# Side chains at the interface of a minibinder and a pyridoxamine 5'-phosphate oxidase domain

Target sequence: MALNKSEITKLLSKEQLVYIATVKQNGNPHIAPIWFVYHQGKIYFETDKTTVKFGNIKRHNRIALCFSGKPGYIIEGSVEWWVEKEAPVPFRKLLWEKYGKDMDDSYITEKTYIFEVIPEKEMSWHYAPGWD

Starting minibinder, 78 residues: MSKLEQLLAQTKQLLSLAAKGDYTEAEKAKYKAEAEALMKSAIKEKKAKKKSGSFSKKDEELAKSTILLVGRIWQFLY

Here is the predicted structure of the unmutated complex.
Amino acid sequence: MALNKSEITKLLSKEQLVYIATVKQNGNPHIAPIWFVYHQGKIYFETDKTTVKFGNIKRHNRIALCFSGKPGYIIEGSVEWWVEKEAPVPFRKLLWEKYGKDMDDSYITEKTYIFEVIPEKEMSWHYAPGWD
Amino acid sequence: MSKLEQLLAQTKQLLSLAAKGDYTEAEKAKYKAEAEALMKSAIKEKKAKKKSGSFSKKDEELAKSTILLVGRIWQFLY
């Protein structure tokens, strides 16, 4: 059935990538993998202002996130964003804490914006034993 | 160097280029194709080592880092 809060927290602490869906100017879907952090019950991510997903979000503030592991978790909603120094969390520190040796400060530049996910609809499920 | 070590090293080199952000559309397309090839190779090697029973804890960490960093490259390119 649906995940409880503890199960969602465990999933978000473990998952390394999430897939973000955005809407292109022509209405077509766009999907990309992103790194993310989970902090104080909220999901944050970043992307550079030069990416397709940034332009899509700026034009039409609607996103979906799909966590492709087990258990399943999908979020639909919108985002709020800032440059790093104005973000409500120490995003770079959080990213280092999660990704460690795979993180590098060069991934965050003056082009980078920090995004907070604002959920409007959430779907979650467990897979039956033997399903996979 | 093992195959997974080679793949991780190649992934880090491509990631450096993607992170710079100063590439042409032709270079961007090339980097996308290279990232796809790296992901496919990492998955293939992981499956082969699991099937043969030779998938060590070190192999798991190398494959995990490679897949994660290919995702990072895609995050820059898309």
């Amino acid at each position: 059935m649906a995940l409880n809060k503890s199960e969602i927290t465990k999933l978000l602490s473990k998952e390394q990538l999430v897939y973000i869906a955005t809407v292109k100017q022509n209405g077509n879907p766009h999907i990309a993998p992103i790194w993310f952090v989970y902090h104080q019950g909220k999901i944050y991510f970043e992307t550079d202002k030069t990416t397709v997903k940034f332009g899509n979000i700026k034009r039409h503030n609607r996103i979906a996130l799909c966590f492709s592991g087990k258990p399943g978790y999908i979020i639909e909603g919108s985002v709020e964003w800032w440059v790093e120094k104005e973000a409500p969390v120490p995003f770079r520190k959080l990213l280092w804490e999660k990704y460690g040796k795979d993180m590098d400060d060069s991934y965050i530049t003056e082009k980078t914006y920090i995004f907070e996910v604002i959920p409007e609809k959430e779907m979650s499920w467990h897979y039956a034993p033997g399903w996979d | 160097m093992s195959k997974l070590e080679q793949l991780l090293a190649q992934t880090k080199q491509l990631l450096s280029l993607a992170a710079k952000g100063d590439y042409t559309e032709a270079e961007k397309a090339k980097y996308k194709a290279e990232a796809e090839a790296l992901m496919k190779s990492a998955i293939k090697e992981k499956k082969a080592k699991k099937k043969s029973g030779s998938f060590s804890k070190k192999d798991e960490e190398l494959a995990k880092s490679t897949i994660l960093l290919v995702g990072r490259i895609w995050q820059f390119l898309y």

The target is a pyridoxamine 5'-phosphate oxidase N-terminal domain-containing protein from the bacterial candidate phyla. All structures and shifts in binding described here are computed predictions, unconfirmed by measurement.

The site on the target combines nonpolar and aromatic residues (L17, P33, I34, W35, Y99, Y107) with charged ones (E15, E46, K53, D102). The binder meets it mainly through helix 3. Each variant is made from, and compared with, the best design so far, which I call the template. Changes are always in the binder, and target residues are marked as such.

## Helix 2 and the contact face of helix 3

The K47->A variant is predicted to bind about as well as the template. Neither lysine nor alanine at this helix 2 position keeps a steady contact with the target, which fits the neutral result. K47 stays.

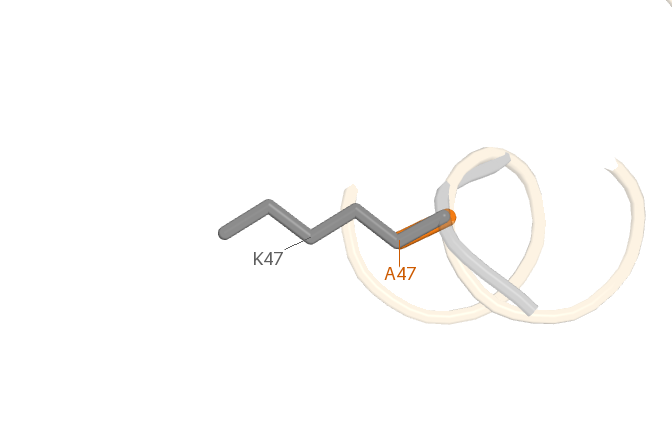
K47->A has no target residue near enough to draw; close-ups show old side chains in gray, new ones in orange and target residues in blue. In every panel, a dashed line is a polar contact in that particular model; the description keeps to bonds found in a majority of the models.

Following K20->Q/L68->K/Y78->F, predicted binding is far worse, and the binder cannot be placed reliably. In the template, K20 only grazes target K111, Y78 makes backbone hydrogen bonds with target V52 and K53, and L68 nestles among target Q16, L17, W35, Y99 and D102. Putting a charge in that partly nonpolar patch is a plausible cause, though it is not tested alone.

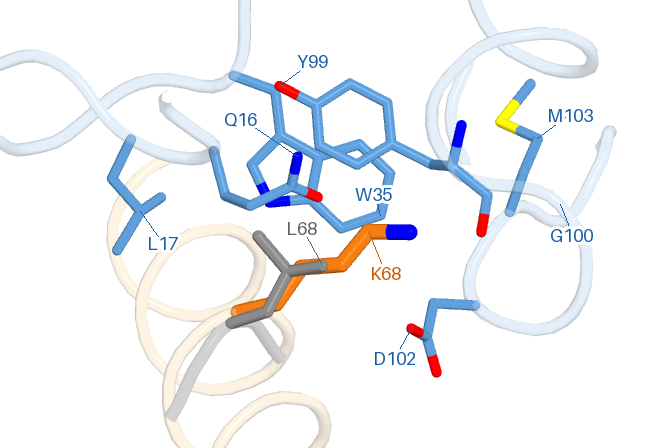
L68->K is overlaid on the template's pose near target L17, W35, Y99 and D102.

Grafting S65->T onto the template improves its predicted grip. S65 in helix 3 hydrogen-bonds to target K101 and D102, whereas threonine only brushes them, and binder L69 loses its packing against target D102. Threonine keeps the hydroxyl and adds a methyl group, but the contacts do not explain the gain. This variant becomes the template.

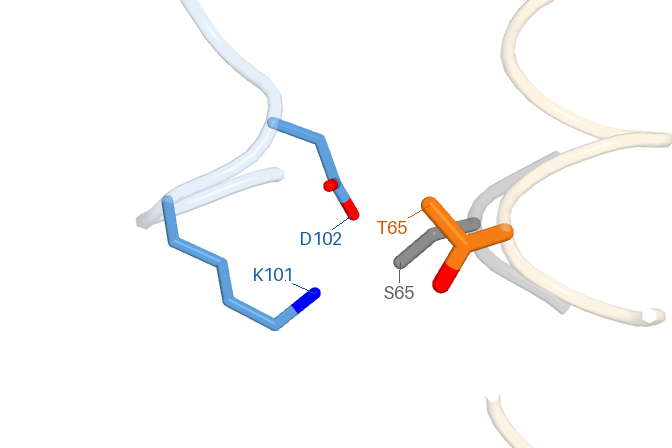
S65->T is shown beside target K101 and D102.

The Q75->Y/F76->M variant is expected to bind far less avidly, with no dependable binding mode. Near the end of helix 3, Q75 lies against target I34 and hydrogen-bonds to the backbone of target W35 and E46, while F76 rests on target Y107. Tyrosine probably cannot reproduce the amide's bonds, and methionine gives up the aromatic ring. Neither is kept.

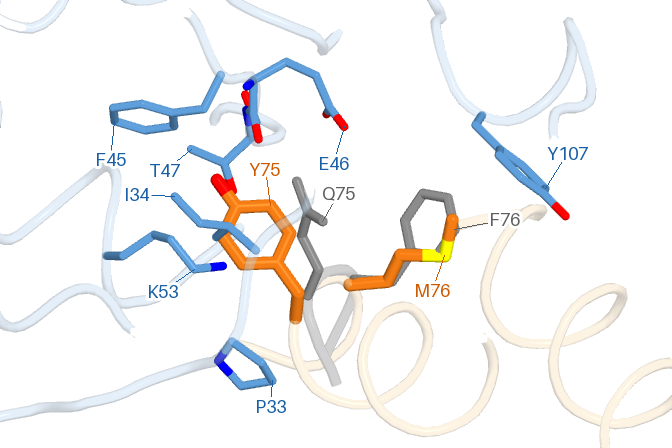
Q75->Y/F76->M is overlaid on the template's pose near target I34, E46, K53 and Y107.

## Helices 1 and 3 against target Y107, W35 and P33

Following A19->T, the target is expected to be bound far worse. A19 in helix 1 sits against target Y107, and threonine hardly reaches that ring. A larger, branched side chain may fit poorly in this setting, although the shift in contact is modest for so large a loss. The template is unchanged.

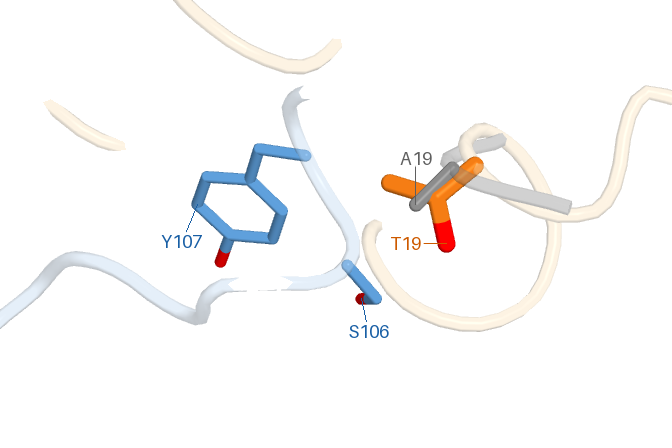
A19->T is shown beside target S106 and Y107.

Grafting L68->A/Y78->F onto the template greatly loosens its modelled grip and leaves its position uncertain. Alanine removes most of the side chain that fills the patch around target L17, W35 and Y99. Y78, in the terminal loop, touches target H30 and bonds through its backbone, which phenylalanine could in principle also do. That makes the lost leucine the likelier cause, without proving it.

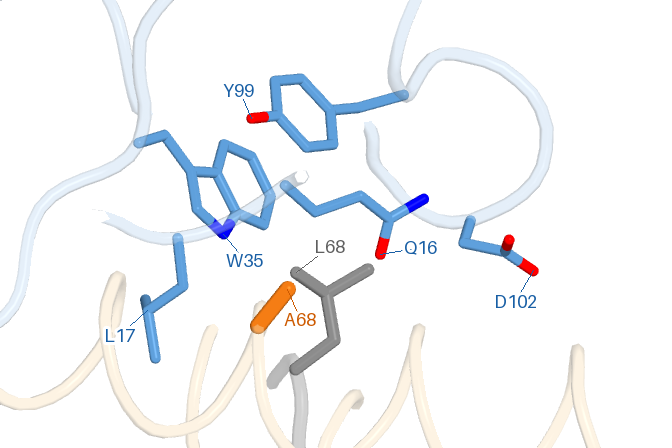
L68->A is shown among target Q16, L17, W35, Y99 and D102.

The A19->T/W74->Q variant is predicted to bind more avidly, and it becomes the template. T19 now packs against target Y107, and Q74 keeps the contact that tryptophan has with target P33. Elsewhere on helix 3, K64 gains packing and a salt bridge with target E15, and L68 trades its packing against target W35 and D102 for target E15.

Since A19->T alone fares badly on the same template, W74->Q is what makes the difference here, perhaps because a smaller side chain lets the helix settle differently. Whether T19 helps once Q74 is present remains untested.

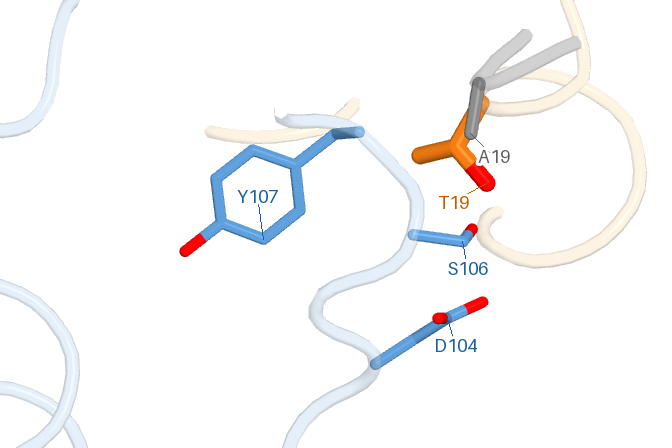
A19->T, in the paired variant, is shown with target D104, S106 and Y107.

## Helix 3 between target E15 and E46

Following R72->W/Q75->L, modelled binding is far worse, with no convincing placement. R72 lies against target W35 and Y107 and forms a salt bridge with target E46, close to where Q75 bonds to the target backbone. The replacements remove both the charge and the amide, and extra nonpolar surface apparently does not compensate.

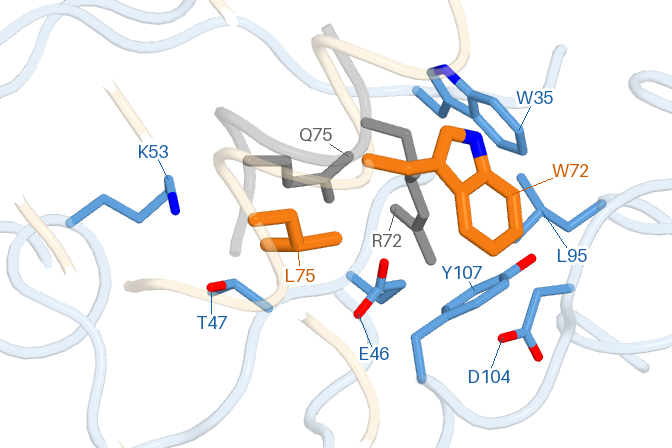
R72->W/Q75->L is overlaid on the template's pose near target W35, E46, K53 and Y107.

Grafting L68->K/R72->K onto the template sharply loosens its predicted grip, and no reliable complex emerges. L68 now packs against target E15, Q16 and L17, and lysine lacks its branched nonpolar shape. K72 keeps the positive charge but loses the flat guanidinium group, which suits both aromatic rings and carboxylates. Either change could be responsible.

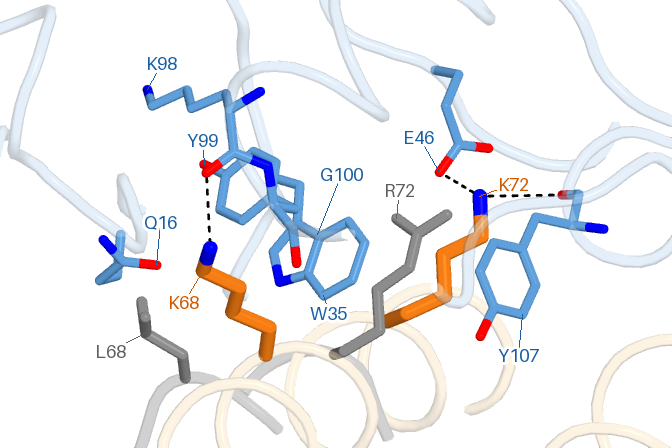
L68->K/R72->K is shown with target Q16, W35, E46, Y99 and Y107.

The K64->N/L68->V variant is predicted to bind less avidly. N64 loses the salt bridge with target E15 and finds no steady replacement. V68 keeps the backbone hydrogen bond to target W35 but packs against target Q16, W35 and Y99, while L69 regains target D102. Losing the contacts around target E15 and L17 may account for the decline, so K64 and L68 stay.

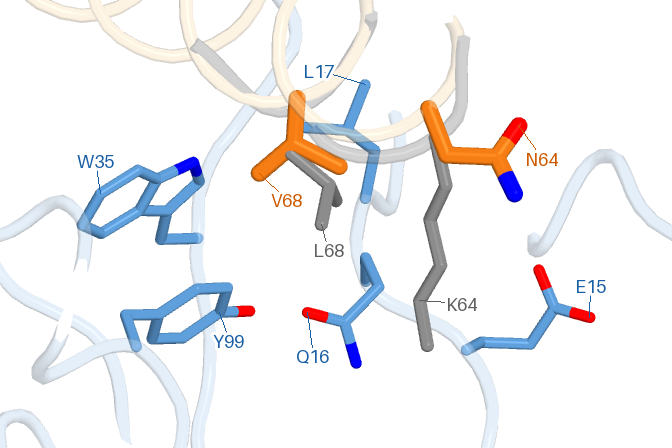
K64->N/L68->V is shown with target E15, Q16, L17, W35 and Y99.

Following T19->E/G71->D/R72->K, the target is expected to be bound far worse, and the binder's orientation is unresolved. G71 just skims target L17 and P33, so aspartate would add bulk and charge beside nonpolar groups. Glutamate puts another charge by target Y107, and lysine alters the partner of target E46. These effects cannot be separated.

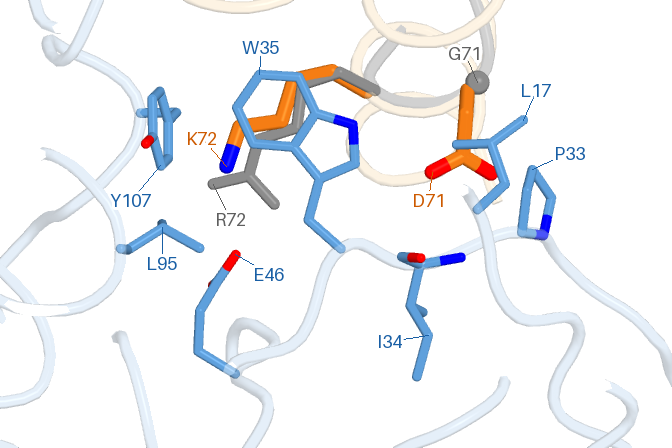
G71->D/R72->K is overlaid on the template's pose near target L17, P33, W35 and E46.

Grafting Q75->M onto the template severely weakens its predicted grip, leaving no trustworthy binding mode. This change isolates position 75. Methionine is about as long as glutamine but cannot make the amide's hydrogen bonds to the backbone of target W35 and E46. The inference is that this spot needs its polar groups satisfied, and that filling the space is insufficient.

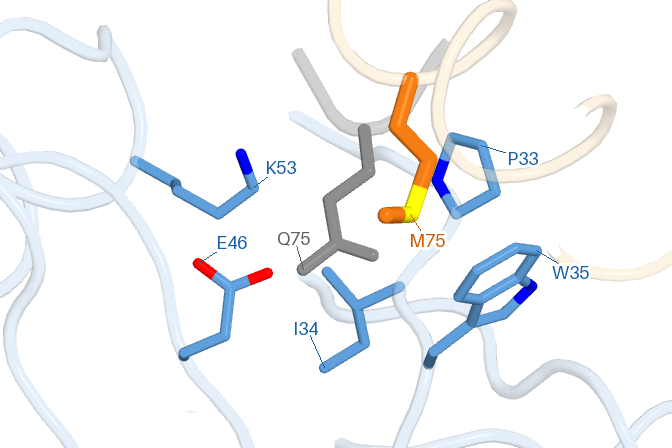
Q75->M is shown with target P33, I34, W35, E46 and K53.

The I67->W/L68->Y variant is expected to bind far less avidly, and its placement is unclear. I67 has only a glancing contact with target L17, while L68 already fits against the target loop from E15 to L17. Neighboring large rings may crowd that loop and push helix 3 away. The template stands.

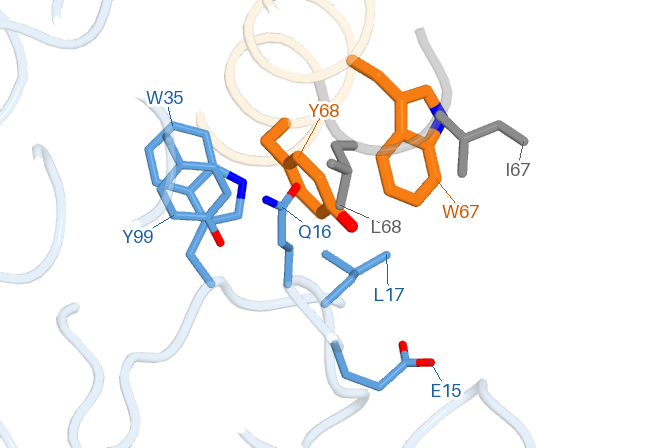
I67->W/L68->Y is shown with target E15, Q16, L17, W35 and Y99.

## Helices 1 and 2 near target T50 and Y107

Following K28->R/S41->A/E61->K, predicted binding is better, and all three changes enter the template. K28 in helix 2 has no lasting target contact, whereas arginine hydrogen-bonds to target T50. Positions 41 in helix 2 and 61 in helix 3 make no steady contact before or after. The new bond is an attractive explanation, but alanine's helix preference or the charge reversal could also contribute.

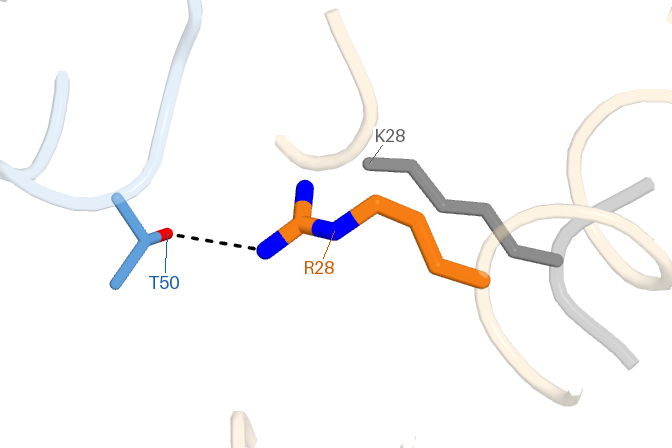
K28->R is shown beside target T50.

Grafting S16->T/T19->I/R28->G onto the template loosens its modelled grip. Position 16 holds no steady contact either way, and I19 packs against target Y107 as threonine does. Glycine loses the bond to target T50 and may also destabilize helix 2, making it the leading suspect. None of the changes is retained.

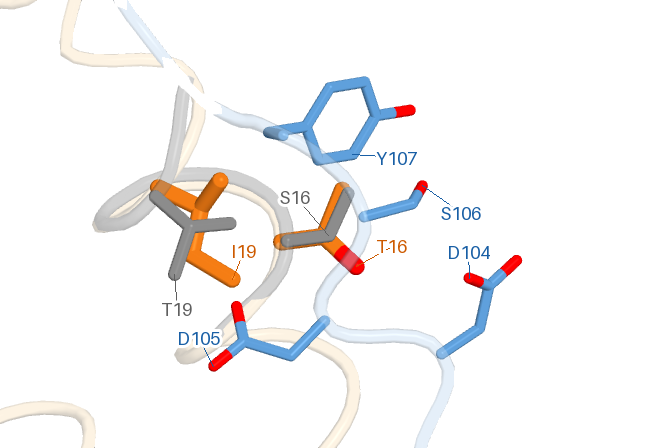
S16->T/T19->I is shown with target D104, D105, S106 and Y107.

## The middle and end of helix 3

The R28->K/T65->S/L68->K variant is predicted to bind far less avidly, without a well-defined complex. It restores starting residues where R28 bonds to target T50 and T65 now packs against target D102. Since the starting design docks with K28 and S65, suspicion falls on K68, which has only ever appeared alongside other changes.

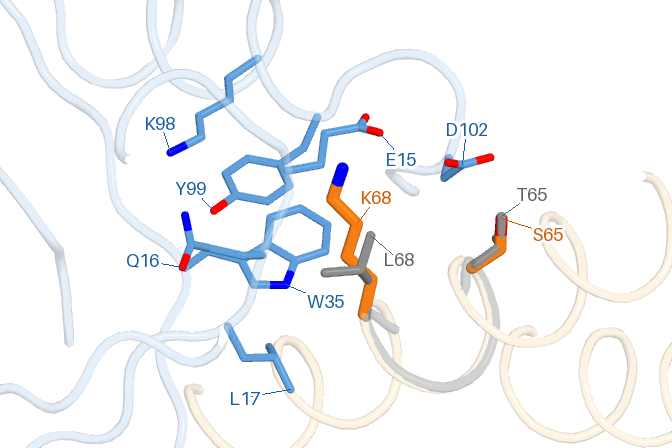
T65->S/L68->K is overlaid on the template's pose near target E15, L17, W35 and D102.

Following F76->G, the target is predicted to be bound far worse, and the binder finds no clear seat. Glycine removes the ring that rests on target Y107 and makes the end of helix 3 more flexible. This single change shows that the position matters, though lost packing and a frayed helix are both possible reasons.

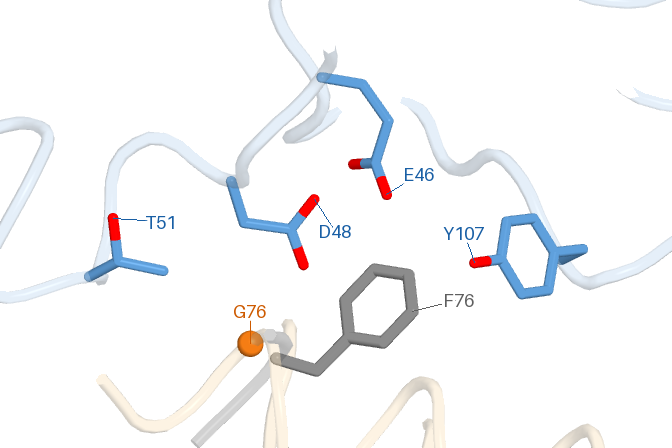
F76->G is shown with target E46, D48, T51 and Y107.

Grafting L68->N/R72->F/Q75->E onto the template greatly loosens its computed grip, with no credible docking. Asparagine makes position 68 polar. Phenylalanine removes a positive charge near target R92 but also sacrifices the salt bridge with target E46. Glutamate cannot donate glutamine's side-chain hydrogen bonds and may repel that same acidic residue. Any of these could contribute.

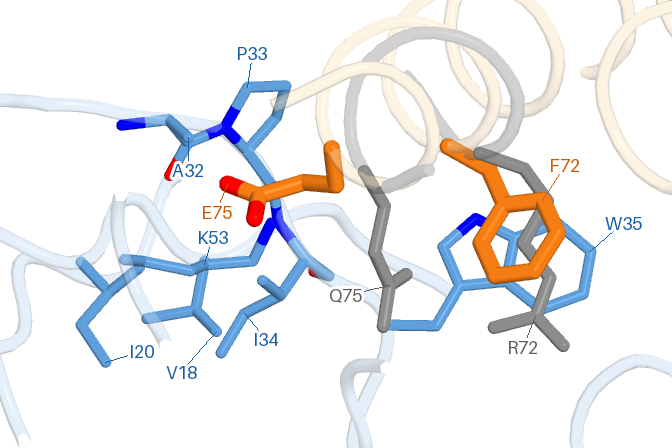
R72->F/Q75->E is overlaid on the template's pose near target P33, I34, W35 and K53.

The Q75->F/F76->V variant is expected to bind far less avidly and cannot be positioned with confidence. F75 offers no side-chain hydrogen bonds to the target backbone, and the shorter V76 probably reaches target Y107 poorly. Both readings agree with the single changes at these positions, and the template is kept.

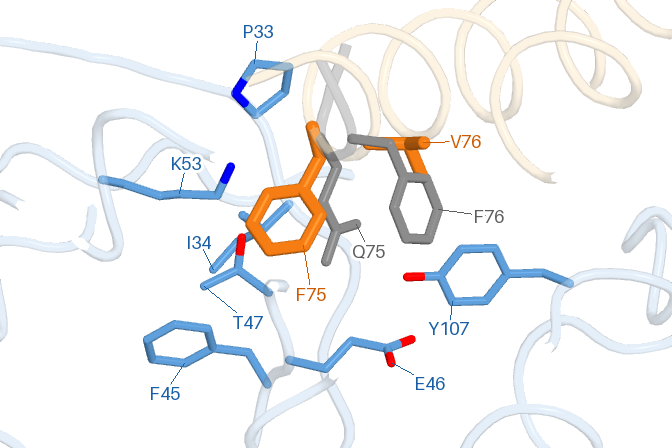
Q75->F/F76->V is overlaid on the template's pose near target I34, E46, K53 and Y107.

## The whole interface

The best design carries A19->T/K28->R/S41->A/E61->K/S65->T/W74->Q. It is predicted to bind far better than the starting design, with a confidently modelled interface.

Final sequence: MSKLEQLLAQTKQLLSLATKGDYTEAERAKYKAEAEALMKAAIKEKKAKKKSGSFSKKDEKLAKTTILLVGRIQQFLY

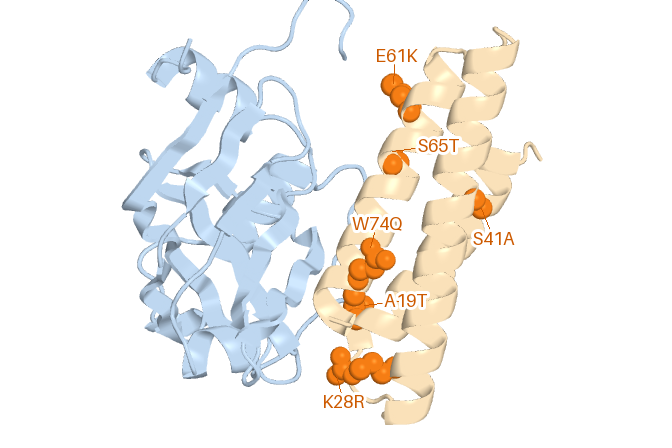
The final complex shows the target in pale blue, the binder in pale orange and the side chains that differ from the start as orange spheres.

The predictions favor an interface carried by helix 3. The clearest preferences are glutamine at 75, whose amide bonds to the target backbone, and phenylalanine at 76 against target Y107. Combined changes also point to leucine at 68 beside target L17, arginine at 72 against target W35 and E46, and lysine at 64 facing target E15. Y78 contributes backbone bonds to target V52 and K53.

Around this core, the predictions favor threonine at 65, glutamine over tryptophan at 74 when 19 is threonine, and possibly arginine at 28 reaching target T50. They disfavor replacing the amide at 75 or stripping the side chain from 76. Less directly, they argue against charged, polar, tiny or aromatic residues at 68, and against substitutes for arginine at 72, even lysine.